The surface this antibody Fv covered was a patch of strands and adjoining loops, where a hydrophobic stretch lay among acidic side chains and arginines. It belonged to UPF0235 protein A3H29_11520, from an unclassified member of the Acidobacteriota. Every structure and every effect on binding here came from computation, not from experiment.

The target's sequence: MLADPAAEMIAPAPGGVLLAVRIVPRAGRSGVAGIRDGALLVRVNAPPVEGAANAELIEVLARLLDVPKRAVTIVAGERSRLKRVRVEGMTVEDVNAKCRMPNAQ

The starting heavy chain (HC) and light chain (LC): VH: QVQLVQSGAEVRKPGASVKVSCKASGDTNDFSRTSWVRQAPGQGLEWMGGIYEMMFKTNYAQAFQGRVTITANESTSTAYMELSSLRSEDTAIYYCARLGHGRIYSWYWGAGTLVTVSS VL: DIQMTQSPSTLSASIGDRVTITCRASEGPKNGLAWYQQKPGKAPKLLIYKSSWLESGAPSRFSGSGSGTDFTLTISSLQPDDFATYYCQQRRKLTFTFGGGTKLEIK

A model of the two together, with the target as the first chain:
């Protein structure tokens, strides 16, 4: 049996969770594209200029997880396509459920 | 342009512990995983365990569960492997191998660290 | 952990020979099987990944095949540089395991 990739991408943290994310910039359509190698793949329209892609990522995740944008913080990898994101006010179970829903794509 | 530098050779007595480091330099932005693989003299390669540094999650081979601890320091781009309760059979070259995200095949290998366990 | 059984443990061959090395997994690796070459004093070098895909820079005389639990590395015509030890490796359940190795020696 293959390992569950979602099990690696979410971890508990004080007041919320940590989530591993990999962005796909200039994708033409923003949104979740699946789970790969322990990270949530997220398409963004913005070019891979640091501020633009990160701002769009925060918006996509806030919408996916039904939290305010201020609850979503990039805590590592600001200049990388692979990022660690903190999400306040959610459990590992909550985030896992939201990331596996069909409309998350 | 990625280089992995492992700590120097170690000599230990049975019952002691050893901690080997593996520092990455160069373009390390894509690294997500580090594995530790050892090879005793004249023997094959043996995977010991690894860490997914992005989320600090470890996996250990069953043979090493309880004796090996793998950690990482993100600010220094350094991974560590500590092996406790050493025996003479633990004499080996210990390699770190680091992997970019989404890559499960194209490992960057360190040059190895010789650990000698003798009385 | 998945166990990898590799055979033969030692193989003697001459330059120009066609050589095959086999590897059996205790559970079938999906797309996770790799073949490595190792020379004394050196770290292993990847030759084949995803069971049959040749790594960039690896000589075309190397090929991999197999499915399910049984896998083969083939060297179509041995060259002097090919005398080394070969390992299969798989990844499953976030673990990696190696076969016991095949030492390829000059006859």
């Amino acid at each position: 049996m293959l390992a569950d990739p979602a099990a690696e991408m979410i971890a508990p943290a004080p007041g919320g969770v940590l989530l591993a994310v990999r962005i796909v910039p200039r994708a033409g359509r923003s949104g979740v594209a699946g789970i790969r190698d322990g990270a949530l793949l997220v398409r963004v329209n913005a070019p891979p200029v640091e501020g633009a892609a990160n701002a769009e990522l925060i918006e996509v995740l806030a919408r996916l997880l039904d939290v305010p944008k201020r609850a979503v913080t990039i805590v590592a990898g600001e200049r990388s396509r692979l990022k660690r994101v903190r999400v306040e006010g959610m459990t590992v179970e909550d985030v896992n459920a939201k990331c596996r829903m069909p409309n998350a794509q | 342009q990625v280089q992995l530098v492992q700590s120097g050779a170690e000599v230990r007595k049975p019952g002691a512990s050893v901690k080997v480091s593996c520092k990455a330099s160069g373009d390390t932005n894509d690294f997500s995983r580090t594995s530790w693989v050892r090879q005793a003299p004249g023997q094959g390669l043996e995977w010991m365990g690894g860490i997914y540094e992005m989320m600090f999650k470890t996996n250990y081979a069953q043979a090493f569960q309880g004796r090996v601890t793998i950690t990482a320091n993100e600010s220094t781009s350094t991974a560590y492997m500590e092996l406790s309760s050493l025996r003479s059979e633990d004499t080996a070259i210990y390699y770190c191998a680091r992997l970019g995200h989404g890559r499960i095949y194209s490992w960057y290998w360190g040059a190895g660290t010789l650990v000698t366990v003798s009385s | 952990d998945i166990q990898m059984t590799q055979s033969p443990s030692t193989l003697s061959a001459s330059i120009g020979d066609r050589v095959t090395i086999t590897c059996r997994a205790s559970e079938g690796p999906k797309n996770g099987l790799a073949w490595y070459q190792q020379k004394p004093g050196k770290a292993p070098k990847l030759l084949i990944y995803k069971s049959s895909w040749l790594e960039s820079g690896a000589p075309s005389r190397f090929s991999g095949s197999g499915s399910g639990t049984d896998f083969t590395l083939t060297i179509s015509s041995l060259q002097p540089d090919d005398f080394a030890t070969y390992y299969c490796q798989q990844r499953r359940k976030l673990t990696f395991t190696f076969g016991g190795g095949t030492k390829l020696e000059i006859k």

Numbering ran sequentially along each chain, and residues without an HC or LC label belong to the target. At the start, the second HC loop lay against the strands, with HC M55 on the hydrophobic stretch and HC E53 and HC M54 hydrogen-bonding to R84 through the backbone. Each trial was built on the best design so far, the parent, and compared with it.

We begin with HC D30T, which replaced an aspartate that formed a salt bridge with R22. The variant's predicted grip on the target was looser than before. Threonine found no lasting partner, and hydrogen bonds from HC N29 to S80 and from HC H101 to R22 and R36 also disappeared. Removing the charge probably unsettled this edge of the site.

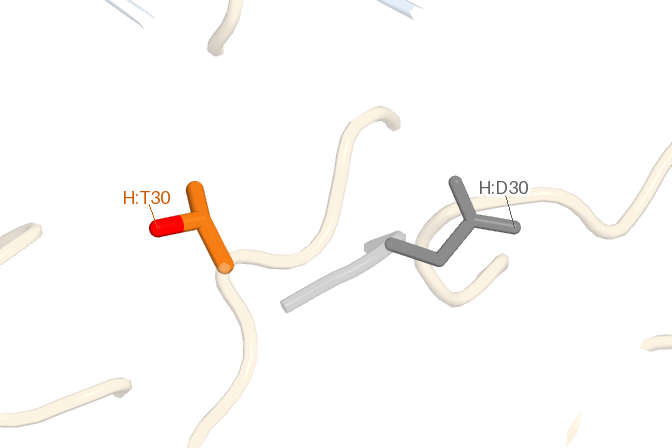
HC D30T, with no target residue near enough to draw; in the close-ups, old side chains are gray, new ones orange and target residues blue. The close-ups each come from a single predicted structure, whose polar contacts are dashed; only those that persist from model to model count as bonds in the text.

LC L94W changed a leucine that rested against A3 and E8. The calculation marked this variant as strongly affinity-lowering. Tryptophan hydrogen-bonded to E8, but the leucine's packing was gone, and the large ring may have been too bulky beside the target's N-terminal segment.

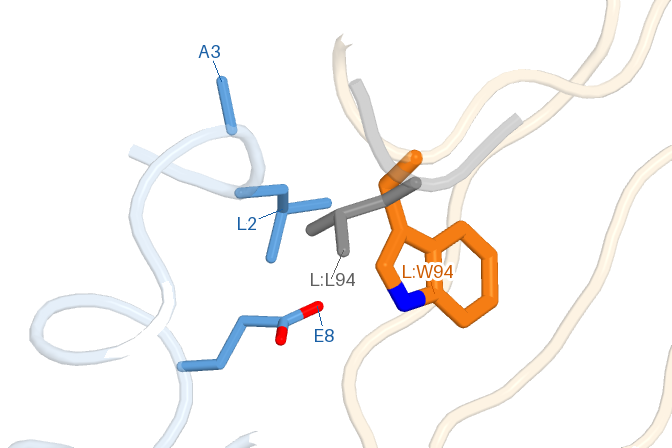
LC L94W beside target L2, A3 and E8.

LC R92H/K93I replaced neighbouring basic residues that only grazed L2 and A3, respectively. With these changes, modelled binding appeared diminished. LC I93 lay against P5 and E8, LC H92 held nothing steadily, and the binder shifted. HC H101 gained a hydrogen bond to S80, while HC N29 lost its own and the polar links to R22 broke. The shift may have cost more than the new packing returned.

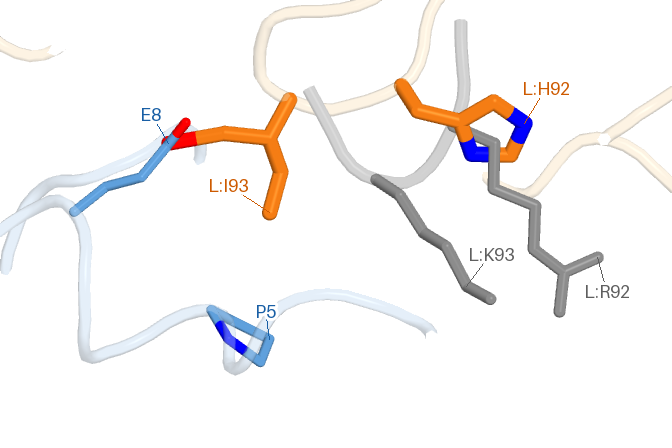
LC R92H/K93I with target P5 and E8.

In HC N29E/G102L, the asparagine had made a backbone hydrogen bond to S80, and the glycine had made similar bonds to R36 and D37. The predicted grip was about the same as before, so the parent stayed. Neither new residue kept a contact. HC D30 lost its salt bridge, and HC H101 traded its earlier hold on R22 for a backbone hydrogen bond. These peripheral contacts seemed open to rearrangement.

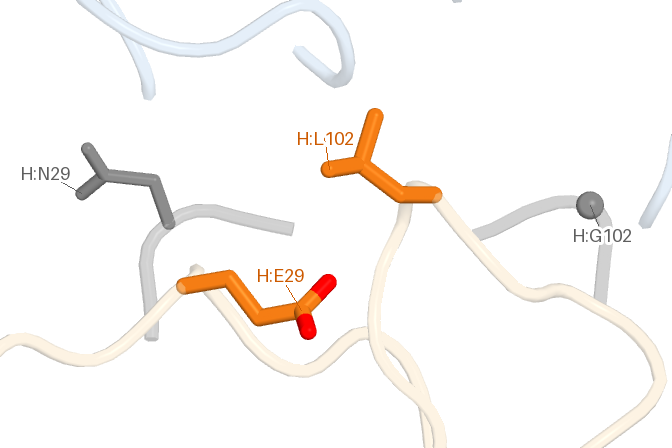
HC N29E/G102L, with no target residue close enough to show.

HC K57Y changed a lysine that lay along E8 and hydrogen-bonded to the backbone of A7 and I10. The variant was computed to be strongly affinity-lowering, and no reliable bound structure emerged. A lysine's flexible, charged tip can donate hydrogen bonds to several carbonyls at once, which a rigid tyrosine probably could not imitate.

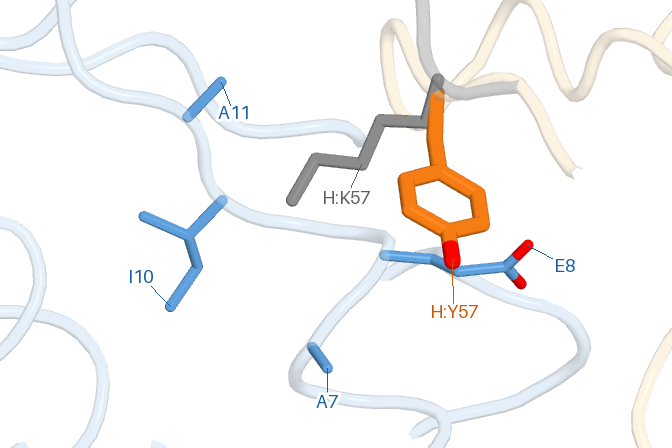
HC K57Y, laid onto the parent's pose, with target A7, E8, I10 and A11.

HC Y52T replaced a tyrosine that sat against E8 and G38 and hydrogen-bonded to the G38 backbone. In its presence, predicted binding appeared greatly diminished, and the binder could not be placed with confidence. Threonine retained a hydroxyl but presumably lacked the reach and flat surface to lie over the glycine.

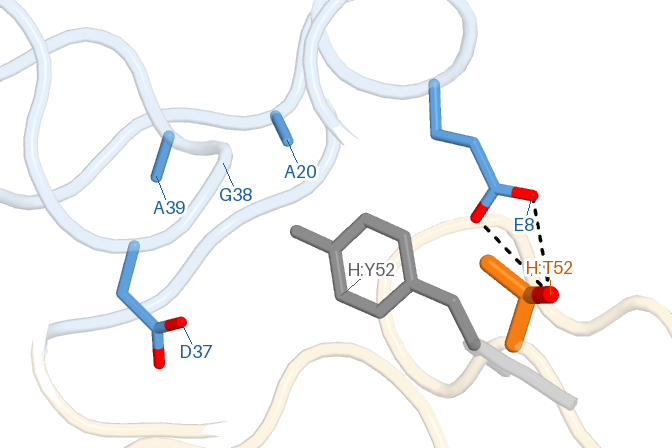
HC Y52T with target E8, A20, D37, G38 and A39.

The next trial joined HC G102E with LC K93S. The glycine had bonded through the backbone to R36 and D37, and the lysine had brushed A3. The modelled grip was tighter than before, and this variant became the parent. HC E102 settled against R81, while LC S93 still only brushed A3. HC H101 switched to a backbone bond with R22, and HC N29 and HC D30 lost their partners, showing that the aspartate's salt bridge was dispensable here. A glutamate near an arginine may have helped, as may shedding a lysine, but neither change was tested alone.

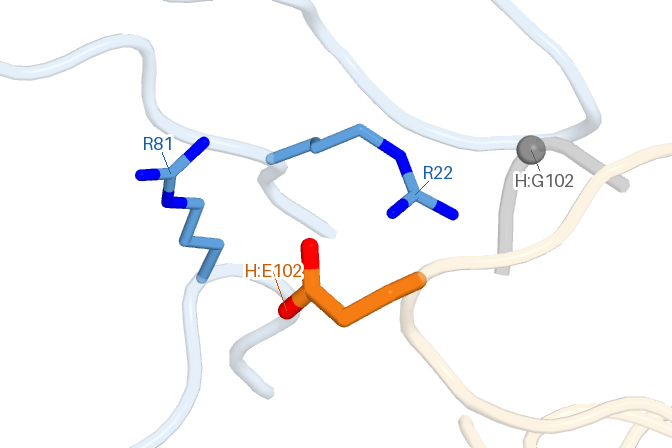
HC G102E with target R22 and R81.

HC F56D/E102N changed a phenylalanine that lay against R84 and the new glutamate beside R81. The prediction classed the pair as strongly affinity-lowering. HC D56 held no steady contact, and HC N102 merely skimmed R22 and R81. LC R91 gained a salt bridge to D37, but HC E74 lost its bridge to R84, and LC L94 left A3. An aromatic face may suit R84 better than another acid, although the change at HC 102 could also have contributed.

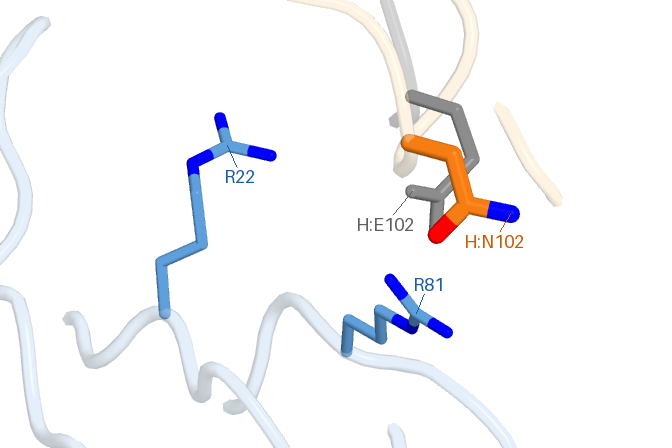
HC E102N with target R22 and R81.

HC F56D was then paired with LC S93L, altering the ring on R84 and the serine at the fringe of A3. With this pair, computed binding appeared much weaker, and there was no trustworthy pose to inspect. The shared change cast suspicion on losing the phenylalanine, though it was never isolated.

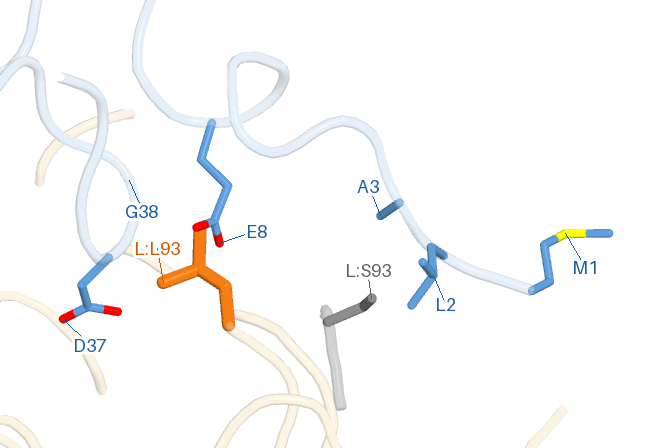
LC S93L, laid onto the parent's pose, with target M1, L2, A3, E8, D37 and G38.

HC K57Q returned to the lysine that touched E8 and bonded to the backbone of A7 and I10. The predicted grip was far looser than before, again without a dependable structure. Glutamine can donate hydrogen bonds, but it is shorter and neutral. Taken with the tyrosine result, this suggested a need for lysine's reach and positive charge.

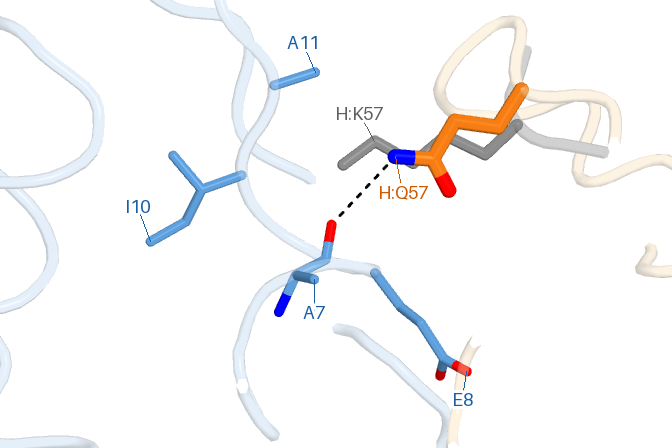
HC K57Q with target A7, E8, I10 and A11.

LC L94S revisited the leucine on A3 and E8. The variant was computed to be affinity-enhancing and became the parent. Serine itself made no persistent contact, but LC S93 now hydrogen-bonded to E8, and LC R91 formed a salt bridge with D37. A smaller side chain probably let its neighbours approach these acids, consistent with the poor showing of tryptophan.

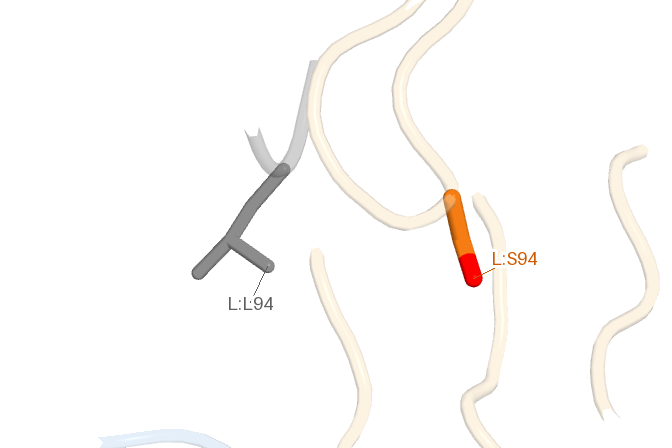
HC-independent change LC L94S, with no target residue within drawing distance.

LC R91P replaced the arginine now paired with D37. With proline there, modelled binding appeared diminished. The salt bridge vanished with nothing in its place, and LC S93 lost its bond to E8. Proline removed the charge and may also have bent the loop away.

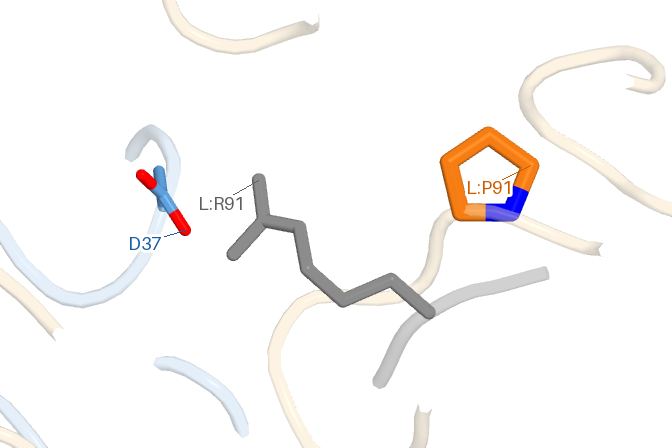
LC R91P with target D37.

In HC R33G/I104K, the arginine had formed salt bridges with E8 and D37 and bonded to the D37 backbone, while the isoleucine had leaned on R36 and D37. The expected grip was far looser than before, and no convincing complex formed in the model. Glycine could not pair with the acids, and lysine would bring positive charge near R36. Either change, or both, could have been responsible.

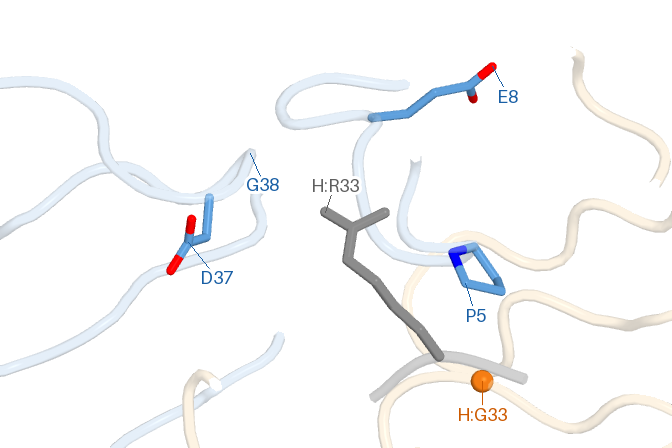
HC R33G with target P5, E8, D37 and G38.

HC Y52V took up the tyrosine over E8 and G38 again, along with its bond to the G38 backbone. The variant was predicted to be strongly affinity-lowering, and its placement was uncertain. Valine and threonine are both short and branched, so neither a small greasy group nor a small polar one seemed able to stand in for the ring.

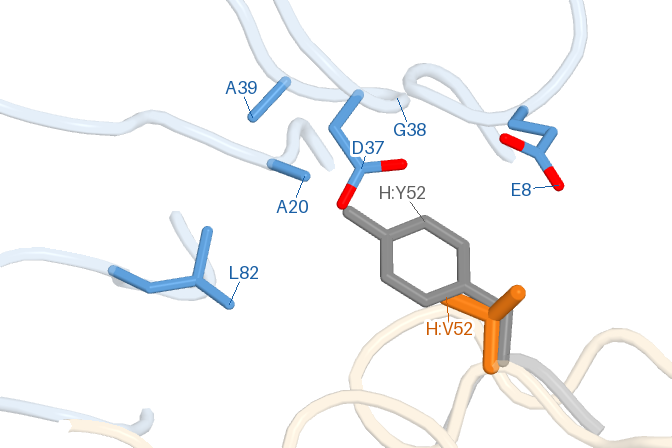
HC Y52V, laid onto the parent's pose, with target E8, A20, D37, G38, A39 and L82.

HC L99I changed a leucine that only just reached D37. In its presence, predicted binding appeared diminished. Isoleucine made no stable contact, and the links from LC R91 to D37 and from LC S93 to E8 were lost. The leucine's own slight contact hardly explained this, but branching nearer the backbone may have disturbed the neighbouring LC loop.

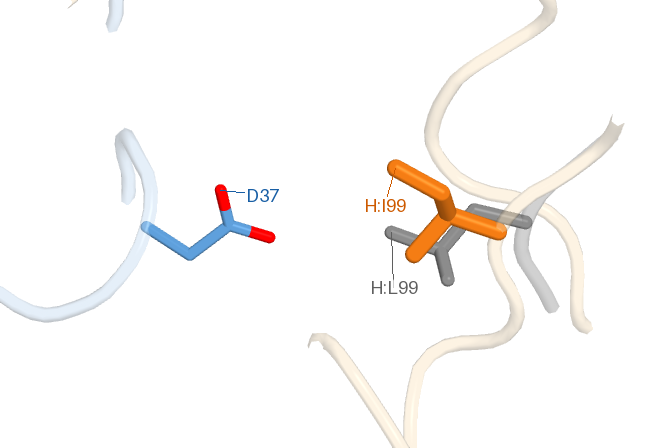
HC L99I with target D37.

The best design overall therefore carried HC G102E with LC K93S/L94S. It was predicted to bind far better than the start, with a confidently modelled interface.

Its sequence: VH: QVQLVQSGAEVRKPGASVKVSCKASGDTNDFSRTSWVRQAPGQGLEWMGGIYEMMFKTNYAQAFQGRVTITANESTSTAYMELSSLRSEDTAIYYCARLGHERIYSWYWGAGTLVTVSS VL: DIQMTQSPSTLSASIGDRVTITCRASEGPKNGLAWYQQKPGKAPKLLIYKSSWLESGAPSRFSGSGSGTDFTLTISSLQPDDFATYYCQQRRSSTFTFGGGTKLEIK

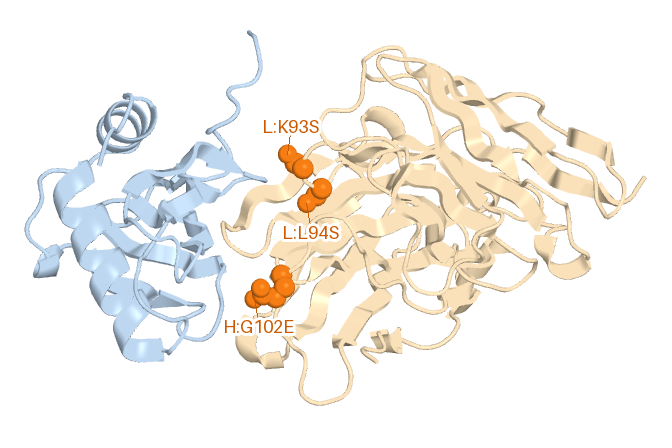
The whole final complex, with the target pale blue, the binder pale orange and the side chains that differ from the start as orange spheres.

So what did this target want? The predictions favored positive and polar partners for E8 and D37: arginines at HC 33 and LC 91, and serine at LC 93. Most clearly, they favored tyrosine at HC 52 over G38, and lysine at HC 57 reaching the backbone of A7 and I10.

On the strands, the models kept HC M55 against I10, A11, L18, L19 and A20, and surrounded R84 with HC E53, M54, F56 and E74. HC H101 engaged R22, S80 and L82, while HC I104 covered R36 and D37. Of these binder residues, only HC F56 and HC I104 were varied, and never alone. Glutamate at HC 102 belonged to a favored pair, but showed no steady contact in the final model.

The predictions also favored a small residue at LC 94 and leucine at HC 99. They argued against bulk at LC 94, proline at LC 91, short branched residues at HC 52, neutral replacements at HC 57 and, less certainly, aspartate at HC 56.